Reading a Modelled Antibody Interface on a Bacterial DUF1820 Protein

The target is a DUF1820 domain-containing protein from bacteria, and the binder is an antibody Fv. The surface it covers is mixed. Strands supply target residues Tyr8, Ile26 to Gln28, Ile35, Glu36, Glu38 and Ile75 to Glu79; a helix offers Leu71 and His72; nearby loops add Ser29, Glu30, Tyr32, Arg66, Val74 and Phe99. Greasy side chains therefore sit close to acids, with two arginines, Arg66 and Arg76, among them.

Nobody has measured binding here: the structures, and every effect described below, come out of a prediction model.

HC and LC mark the binder's heavy and light chains, and numbering simply runs along each chain from its first residue, not by an antibody scheme.

Target sequence: MSKPRQIYKVIFLNNGKVYELYASHIYQSELYGFIEVEAFLFGERAQMVVDPSEERLKNEFAGVQRSFIPLHAVIRIDEVEKEGISKISEAGGSNVSAFPMPLGPGGKKS

Starting binder, HC and LC: VH: EVQLVESGGGLVQPGGSLRLSCAASEITFSNSDIRWVRQAPGKGLEWVSDIFYRGTTRYADSVKGRFSISRDNSKNTMYLQMSDLRAEDTAVYYCAREQITLLFALAVWGQGTTVTVSS VL: DIQMTQSPASLSASVGDRVTISCQASQDISYFLNWYQHKPGRAPKLLIFDASRLHTGVPSRFSGSGSGTHFTLTISSLQPEDIATYYCLQLGSKTLTFGGGTKVEIK

Predicted structure:
Amino acid sequence: MSKPRQIYKVIFLNNGKVYELYASHIYQSELYGFIEVEAFLFGERAQMVVDPSEERLKNEFAGVQRSFIPLHAVIRIDEVEKEGISKISEAGGSNVSAFPMPLGPGGKKS
Amino acid sequence: EVQLVESGGGLVQPGGSLRLSCAASEITFSNSDIRWVRQAPGKGLEWVSDIFYRGTTRYADSVKGRFSISRDNSKNTMYLQMSDLRAEDTAVYYCAREQITLLFALAVWGQGTTVTVSS
Amino acid sequence: DIQMTQSPASLSASVGDRVTISCQASQDISYFLNWYQHKPGRAPKLLIFDASRLHTGVPSRFSGSGSGTHFTLTISSLQPEDIATYYCLQLGSKTLTFGGGTKVEIK
Repeated sequence: MSKPRQIYKVIFLNNGKVYELYASHIYQSELYGFIEVEAFLFGERAQMVVDPSEERLKNEFAGVQRSFIPLHAVIRIDEVEKEGISKISEAGGSNVSAFPMPLGPGGKKS
Repeated sequence: EVQLVESGGGLVQPGGSLRLSCAASEITFSNSDIRWVRQAPGKGLEWVSDIFYRGTTRYADSVKGRFSISRDNSKNTMYLQMSDLRAEDTAVYYCAREQITLLFALAVWGQGTTVTVSS
Repeated sequence: DIQMTQSPASLSASVGDRVTISCQASQDISYFLNWYQHKPGRAPKLLIFDASRLHTGVPSRFSGSGSGTHFTLTISSLQPEDIATYYCLQLGSKTLTFGGGTKVEIK
């Protein structure tokens, strides 16, 4: 029995780093303020490419059935046609910003 | 394009019951929560009820104990069983689907179905 | 439950005017606030999500700002098609709460 497979790219901040992961199931948690991400997808057939960042993430999430991520830590969720290479980068040093940072609750620092 | 179609509205006496349906046109319904929102004549929008992907239900205080939400993923349909209806339940009832890529904002809405509770 | 106080309840402005609508939450809801446009006989339409992100296809004259307890929707240059009632919706608690709405008219 086939059903449509949806692939999501989720980008979130965790412990000062920006995670870019792929998963097939994302939904709101009954746990207030969280999302649940499950069925993580790591590149099974990158023919000639081994990405050290993706290998670290694959190891970090090994054995994880479900992650609870605070919704306010989520930068962006995209529905994509194909899984890509998962990435982790420094939040302050990366020019890979999925979204411009809004001003925080403390307001402008003028 | 996703369409949501509400049905089951009508005229009912106080204390009566109705069952509303919300049918989705696309097969991916099970990964998106659908919520009931209503608007009474001359009033604003009011959230009524929803059901989480994992099956937990929520209700506004104004309907708790009288309304029951359920869903049948094999039919892409959500139901709102309304019991012990009161005049203040008179409203247009919308179903709306959250969209994951919009951080679960209610982005797709049906046209609404009208419930009139009249003594 | 979280209360959402939306102001003004109604306003009248000329084409081209800058219009600002505010919502106040009774407790901190972070960025979990959305804005909707609702025209008679139609379903509500999402304009802004996550306090400030513009939904695809919404004209750039619409913008949202704020966090915590105070939020604004701004229409930088009001157009005739913007006649509608506007609602904020908080998603930052166990329940969902709409503001009371702001009816926008052209004078």

In the starting model, HC CDR2 lies over target residues 27 to 30, HC CDR3 reaches the greasy strands, and the LC covers target Tyr32, Leu71, His72 and the backbone of Ile75. This is the first baseline. Each candidate below edits the current baseline and is compared with it.

1. Scored the LC Tyr31His plus LC Lys94Glu variant; predicted verdict: beneficial. It becomes the new baseline. Tyr31, in CDR1, rests on target Pro102, and His31 keeps no lasting contact. Lys94, in CDR3, only grazes target Tyr32, whereas Glu94 lies firmly against it. HC Thr101 also gains contact with target Tyr8. The better cover of Tyr32 may help, but the two edits are not separated.

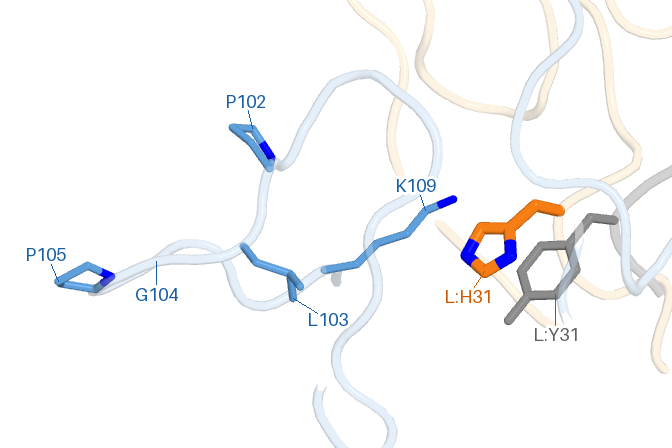
LC Tyr31His, with the old side chain in gray, the new one in orange and target residues, including Pro102 and Leu103, in blue. In every panel, a dashed line is a polar contact in that particular model; the text follows the consensus of the predictions, so the two can differ.

2. Predicted binding affinity following HC Arg54His plus HC Leu103Thr turns out much lower, so the baseline stays. Arg54, in CDR2, hydrogen-bonds to target Tyr27, lies against Tyr27 and Glu30, and forms a salt bridge with Glu36, despite having target Arg66 nearby. Leu103, in CDR3, lightly touches target Val74 and Ile75. The model finds no dependable placement for the variant, so its new contacts are unknown. Histidine is less reliably charged than arginine, which probably makes it a weaker partner for Glu36.

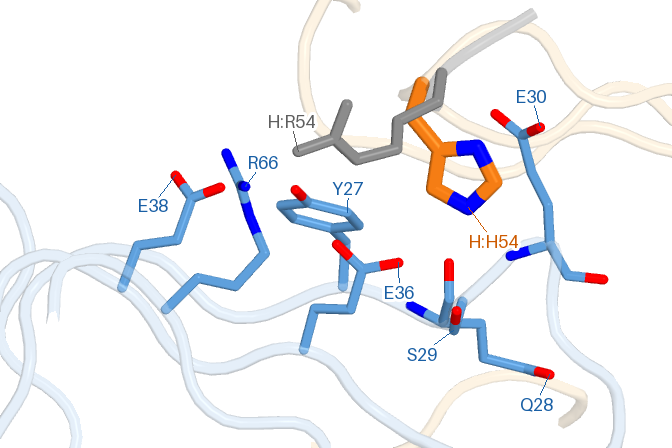
HC Arg54His, with the variant laid onto the earlier design's pose, near target Tyr27, Glu30, Glu36 and Arg66.

3. Where HC Asp33Arg, HC Ile100Lys and LC Glu94Leu are made, this binder's predicted affinity falls steeply. The baseline is kept. Asp33, in CDR1, just brushes target Gln28; Ile100, in CDR3, sits among target Tyr8, Ile26 and Ile77; Glu94 covers target Tyr32. No trustworthy pose emerges after the edits. A charged lysine is likely a poor fit for the greasy surroundings of Ile100, though the trio cannot be untangled.

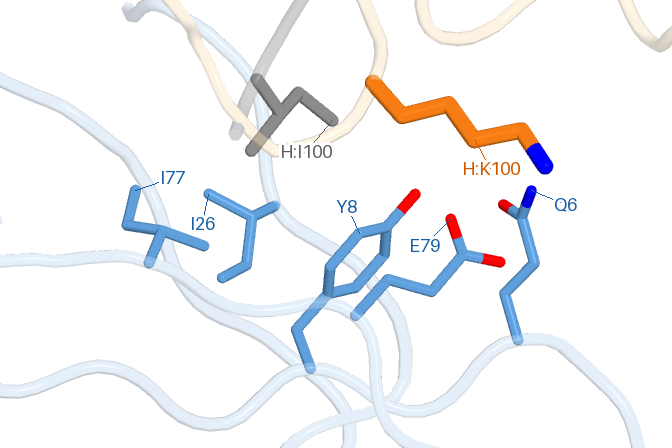
HC Ile100Lys, with the variant laid onto the earlier design's pose, near target Tyr8, Ile26 and Ile77.

4. Scored the LC Phe49Met plus LC Glu94Ser variant; predicted verdict: detrimental. The baseline does not change. Position 49 is framework and has no lasting target contact with either side chain, while Ser94 still covers target Tyr32 as Glu94 does. The differences lie elsewhere: the pose shifts, HC Arg54 leaves target Glu30, HC Thr101 leaves Tyr8, and LC Arg53 loses its hydrogen bond to the backbone of Ile75. Those losses may explain the drop, but not which edit causes it.

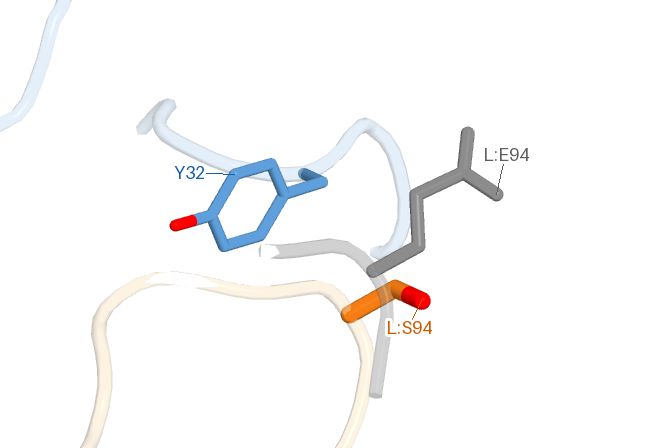
LC Glu94Ser beside target Tyr32.

5. Predicted binding affinity following HC Phe104Ile plus LC Ser93Leu turns out much lower, and the baseline stands. Phe104, in CDR3, covers target Tyr27, Gln28, Ile35 and Leu71. Ser93, in LC CDR3, uses its backbone to hydrogen-bond to target Tyr32. The variant's position on the target cannot be modelled reliably. Isoleucine is still greasy, so polarity does not explain the loss at 104, and the contacts do not say which edit is responsible.

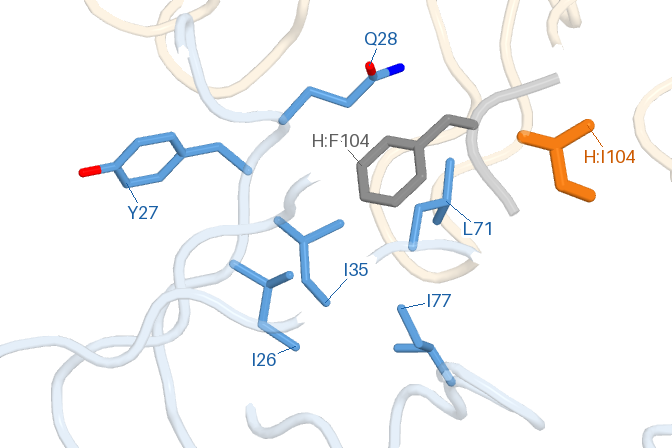
HC Phe104Ile, with the variant laid onto the earlier design's pose, near target Tyr27, Gln28, Ile35 and Leu71.

6. Where HC Arg54Ala and HC Gly55His are made, this binder's predicted affinity drops sharply. The edits are not carried forward. Arg54 brings its hydrogen bond to target Tyr27 and its salt bridge with Glu36; neighbouring Gly55 only skims target Glu30. The prediction gives no firm placement afterwards. Alanine has neither the charge nor the reach to replace arginine, a likely cost, although the histidine next door could contribute.

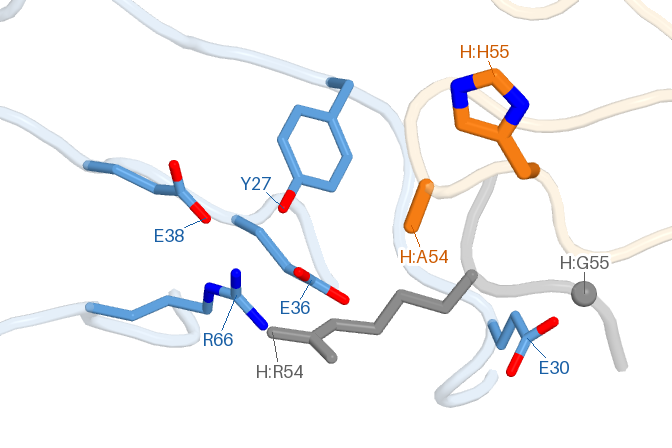
HC Arg54Ala and HC Gly55His, near target Tyr27, Glu30, Glu36 and Arg66.

7. Scored the HC Thr101Ser plus LC Glu94Pro variant; predicted verdict: inconsequential. The baseline is retained. Thr101, in CDR3, touches target Tyr8, Ile77, Asp78 and Glu79, while the smaller Ser101 keeps only Glu79. On the LC, Pro94 covers target Tyr32 just as Glu94 does. The lost threonine contacts may be worth little, or the proline may offset them; the pair cannot tell these apart.

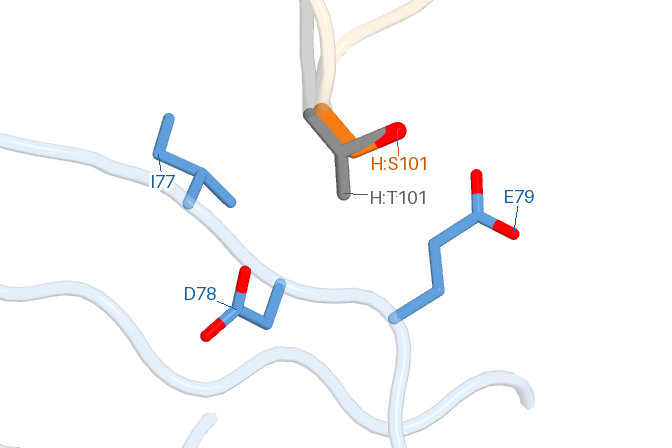
HC Thr101Ser, with the old binder laid onto the new pose, near target Ile77, Asp78 and Glu79.

8. Predicted binding affinity following HC Glu98Tyr plus LC Ser30Phe turns out higher, and this candidate becomes the baseline. Glu98, in CDR3, hydrogen-bonds to target Gln28. Tyr98 instead hydrogen-bonds to the backbone of Gln28 and also lies against that residue. LC position 30, in CDR1, has no lasting contact before or after. The pose shifts, and HC Arg54 no longer rests on target Tyr27 or Glu30. Tyrosine's larger aromatic surface may outweigh that loss, though Ser30Phe could also matter.

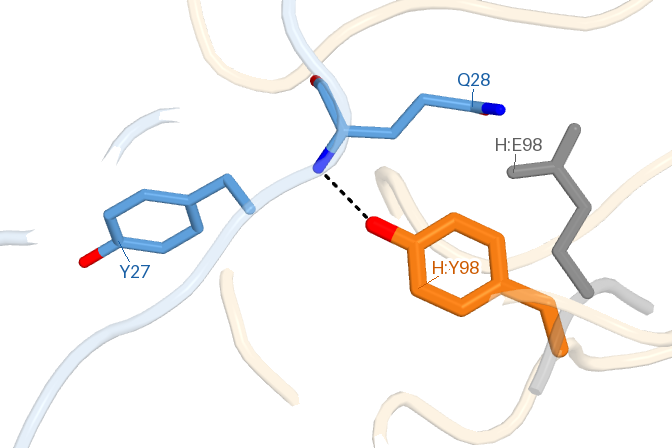
HC Glu98Tyr beside target Tyr27 and Gln28.

9. Where HC Phe52Asp and HC Arg54Val are made, this binder's predicted affinity plunges. The baseline remains in place. Both residues are in CDR2: Phe52 covers target Gln28, Ser29 and Glu30, and Arg54 forms a salt bridge with target Glu36. The model cannot settle on a pose for the variant. The edits put an acid near target Glu30 and remove a positive charge near Glu36, so both probably work against this acidic edge.

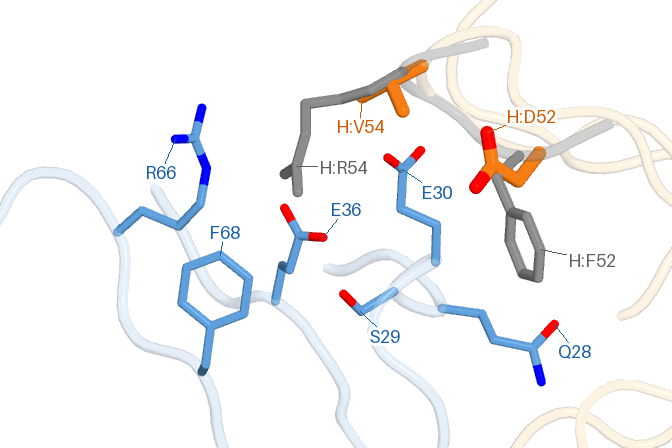
HC Phe52Asp and HC Arg54Val, with the variant laid onto the earlier design's pose, near target Gln28, Ser29, Glu30 and Glu36.

10. Scored the HC Tyr53Arg, HC Phe104Leu and LC Phe32Leu variant; predicted verdict: beneficial. It is the new baseline. Arg53, in HC CDR2, still lies on target Tyr27, as Tyr53 does. Leu104 keeps target Gln28 and Leu71 but gives up Tyr27 and Ile35. Leu32, in LC CDR1, holds Leu71 and His72 as Phe32 does. The pose shifts, bringing LC Arg53 near the like charge of target Arg76. These contacts do not explain the gain, and no single edit can claim it.

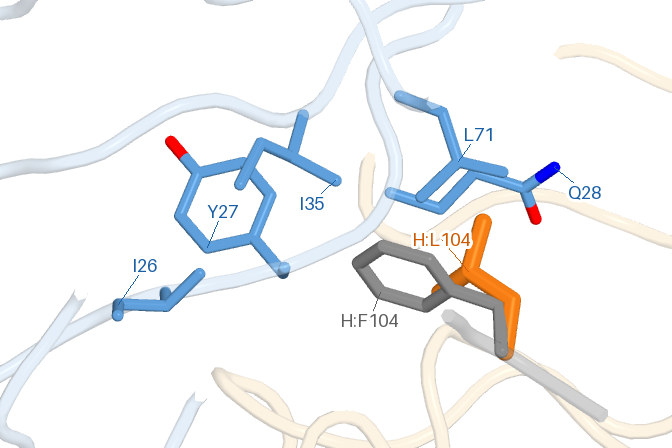
HC Phe104Leu, near target Tyr27, Gln28, Ile35 and Leu71.

11. Predicted binding affinity following HC Ser30Ile plus HC Asp33Asn turns out essentially unchanged, so the baseline is kept. Both sites are in CDR1. Position 30 makes no lasting contact with either residue, while Asn33 gains a hydrogen bond to target Gln28 that Asp33 lacks. HC Asn31, Arg58 and Leu104 also pick up target Tyr27, Tyr32 and Ile35 respectively, but LC Gly92 loses its backbone hydrogen bond to Tyr32. Gains and loss may roughly cancel.

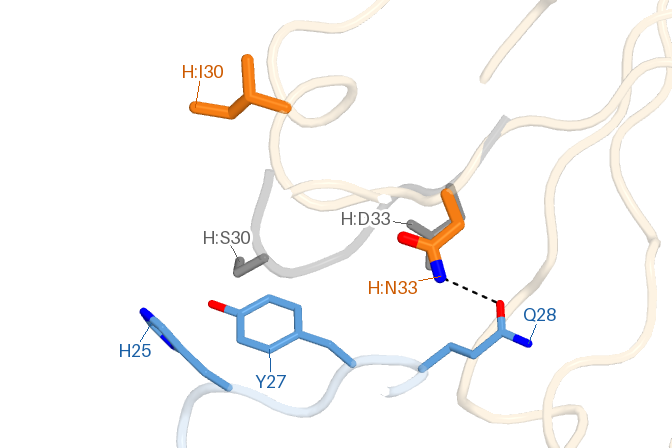
HC Ser30Ile and HC Asp33Asn, near target Tyr27 and Gln28.

12. Where HC Phe52Ser and HC Thr56Asn are made, this binder's predicted affinity is preserved, more or less. The baseline stays. Phe52 covers target Gln28, Ser29 and Glu30; Ser52 trades that for a hydrogen bond to Glu30. Asn56 keeps Thr56's hydrogen bond and packing at Glu30. HC Arg53 gains a salt bridge with target Glu36 and a hydrogen bond to the backbone of Gln28, while LC Gly92 and Ser93 lose their backbone bonds to Tyr32. New polar contacts may compensate for the lost ones.

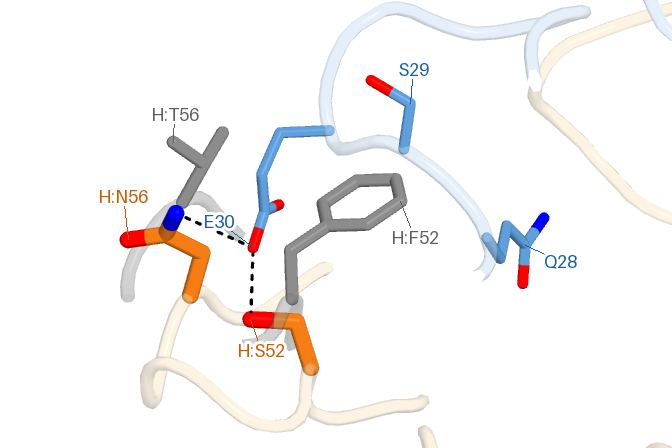
HC Phe52Ser and HC Thr56Asn, near target Gln28, Ser29 and Glu30.

13. Scored the HC Leu104Glu plus LC Arg53Lys variant; predicted verdict: strongly detrimental. The baseline holds. Leu104 lies on target Gln28 and Leu71. LC Arg53, in CDR2, hydrogen-bonds to the backbone of target Ile75 while close to Arg76. Where the edited side chains would settle is unclear. Lysine keeps the positive charge, so the acid placed against greasy Leu71 is the likelier problem, but the pair leaves this open.

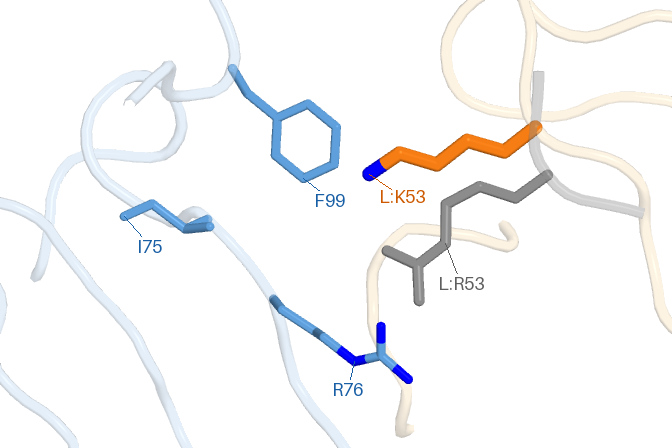
LC Arg53Lys, near target Ile75, Arg76 and Phe99.

14. Predicted binding affinity following LC Leu91Pro plus LC Ser93Lys turns out about the same, and the baseline is not replaced. Both sites are in CDR3. Leu91 grazes target Tyr32, and Pro91 grazes Gln28 instead. Ser93's backbone hydrogen bond to Tyr32 gives way to light touches from Lys93 on Tyr32 and Gly33. The pose shifts: LC Glu94 leaves Tyr32, while HC Arg58 moves onto it and hydrogen-bonds to the backbone of Glu30. The exchange may simply balance.

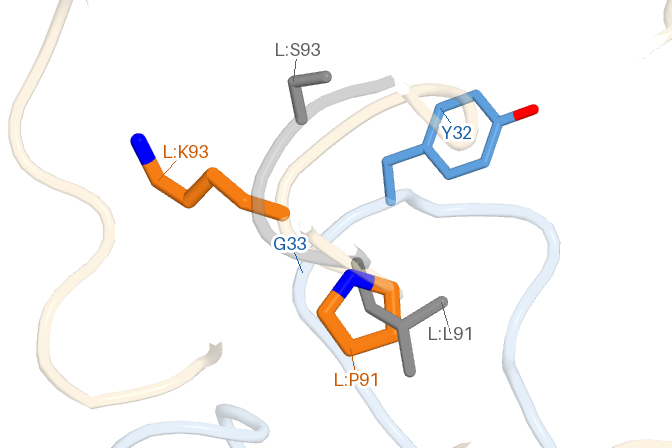
LC Leu91Pro and LC Ser93Lys, near target Tyr32 and Gly33.

15. Where HC Asn31Leu, HC Leu104Phe and LC Glu94Val are made, this binder's predicted affinity is about level with the baseline, which stays as it is. Position 31, in HC CDR1, has no lasting contact either way. Phe104 adds target Ile26, Tyr27 and Ile35 to Leu104's contacts with Gln28 and Leu71, and Val94 covers Tyr32 as Glu94 does. The wider reach of the aromatic ring brings no visible net gain, perhaps because both side chains suit this greasy site.

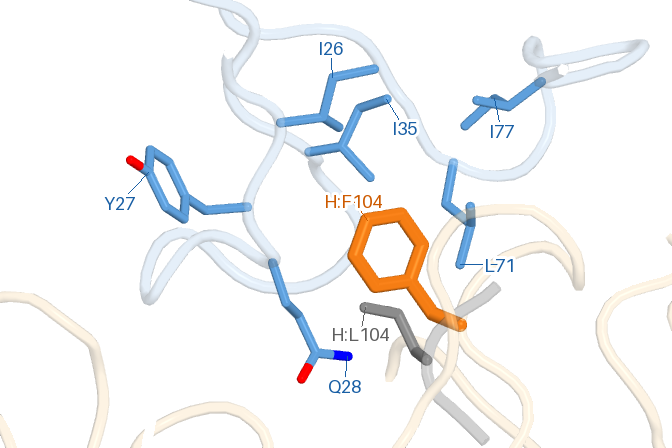
HC Leu104Phe, near target Ile26, Tyr27, Gln28, Ile35 and Leu71.

The best design overall is candidate 10, which also carries the edits of candidates 1 and 8. It is predicted to bind far better than the starting binder, with a confidently modelled interface.

Final binder, HC and LC: VH: EVQLVESGGGLVQPGGSLRLSCAASEITFSNSDIRWVRQAPGKGLEWVSDIFRRGTTRYADSVKGRFSISRDNSKNTMYLQMSDLRAEDTAVYYCARYQITLLLALAVWGQGTTVTVSS VL: DIQMTQSPASLSASVGDRVTISCQASQDIFHLLNWYQHKPGRAPKLLIFDASRLHTGVPSRFSGSGSGTHFTLTISSLQPEDIATYYCLQLGSETLTFGGGTKVEIK

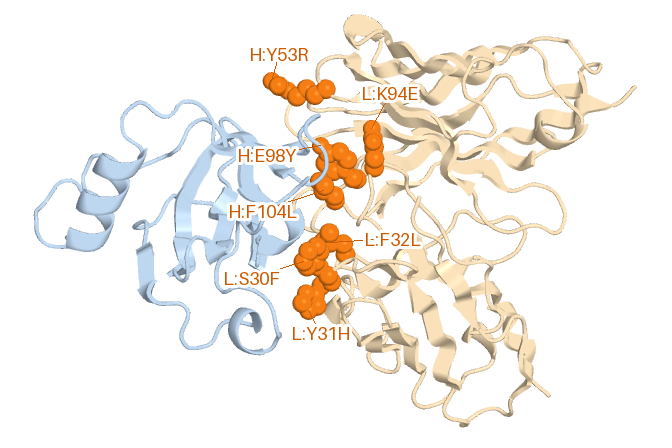
The whole final complex, with the target in pale blue, the binder in pale orange and the side chains that differ from the start as orange spheres.

What does this target want from a binder? The predictions most consistently favor arginine at HC 54, facing target Tyr27 and the acids Glu36 and Glu38. Histidine, alanine and valine there all coincide with large losses, though each arrived with another edit. Nearby, HC 52 seems to tolerate phenylalanine or serine, while aspartate, tried only alongside the loss of Arg54, is best avoided beside target Glu30.

HC CDR3 should meet the greasy strands and helix with greasy side chains. At HC 104, leucine and phenylalanine both appear to serve; glutamate and, less explicably, isoleucine came with steep losses in combined edits. Isoleucine at HC 100 suits target Tyr8, Ile26 and Ile77, and lysine there is a poor bet. Tyrosine at HC 98 is a reasonable choice against target Gln28.

The LC looks more forgiving. Position 94 can cover target Tyr32 with glutamate, proline or valine at little apparent cost, while the results with serine and leucine are clouded by their companion edits. Leucine at LC 32 suits target Leu71 and His72, and LC Arg53 is worth keeping for its bond to the backbone of Ile75. Above all, the predictions favor positive charge toward the target's acids, greasy side chains on its greasy patch, and no new acid in either place.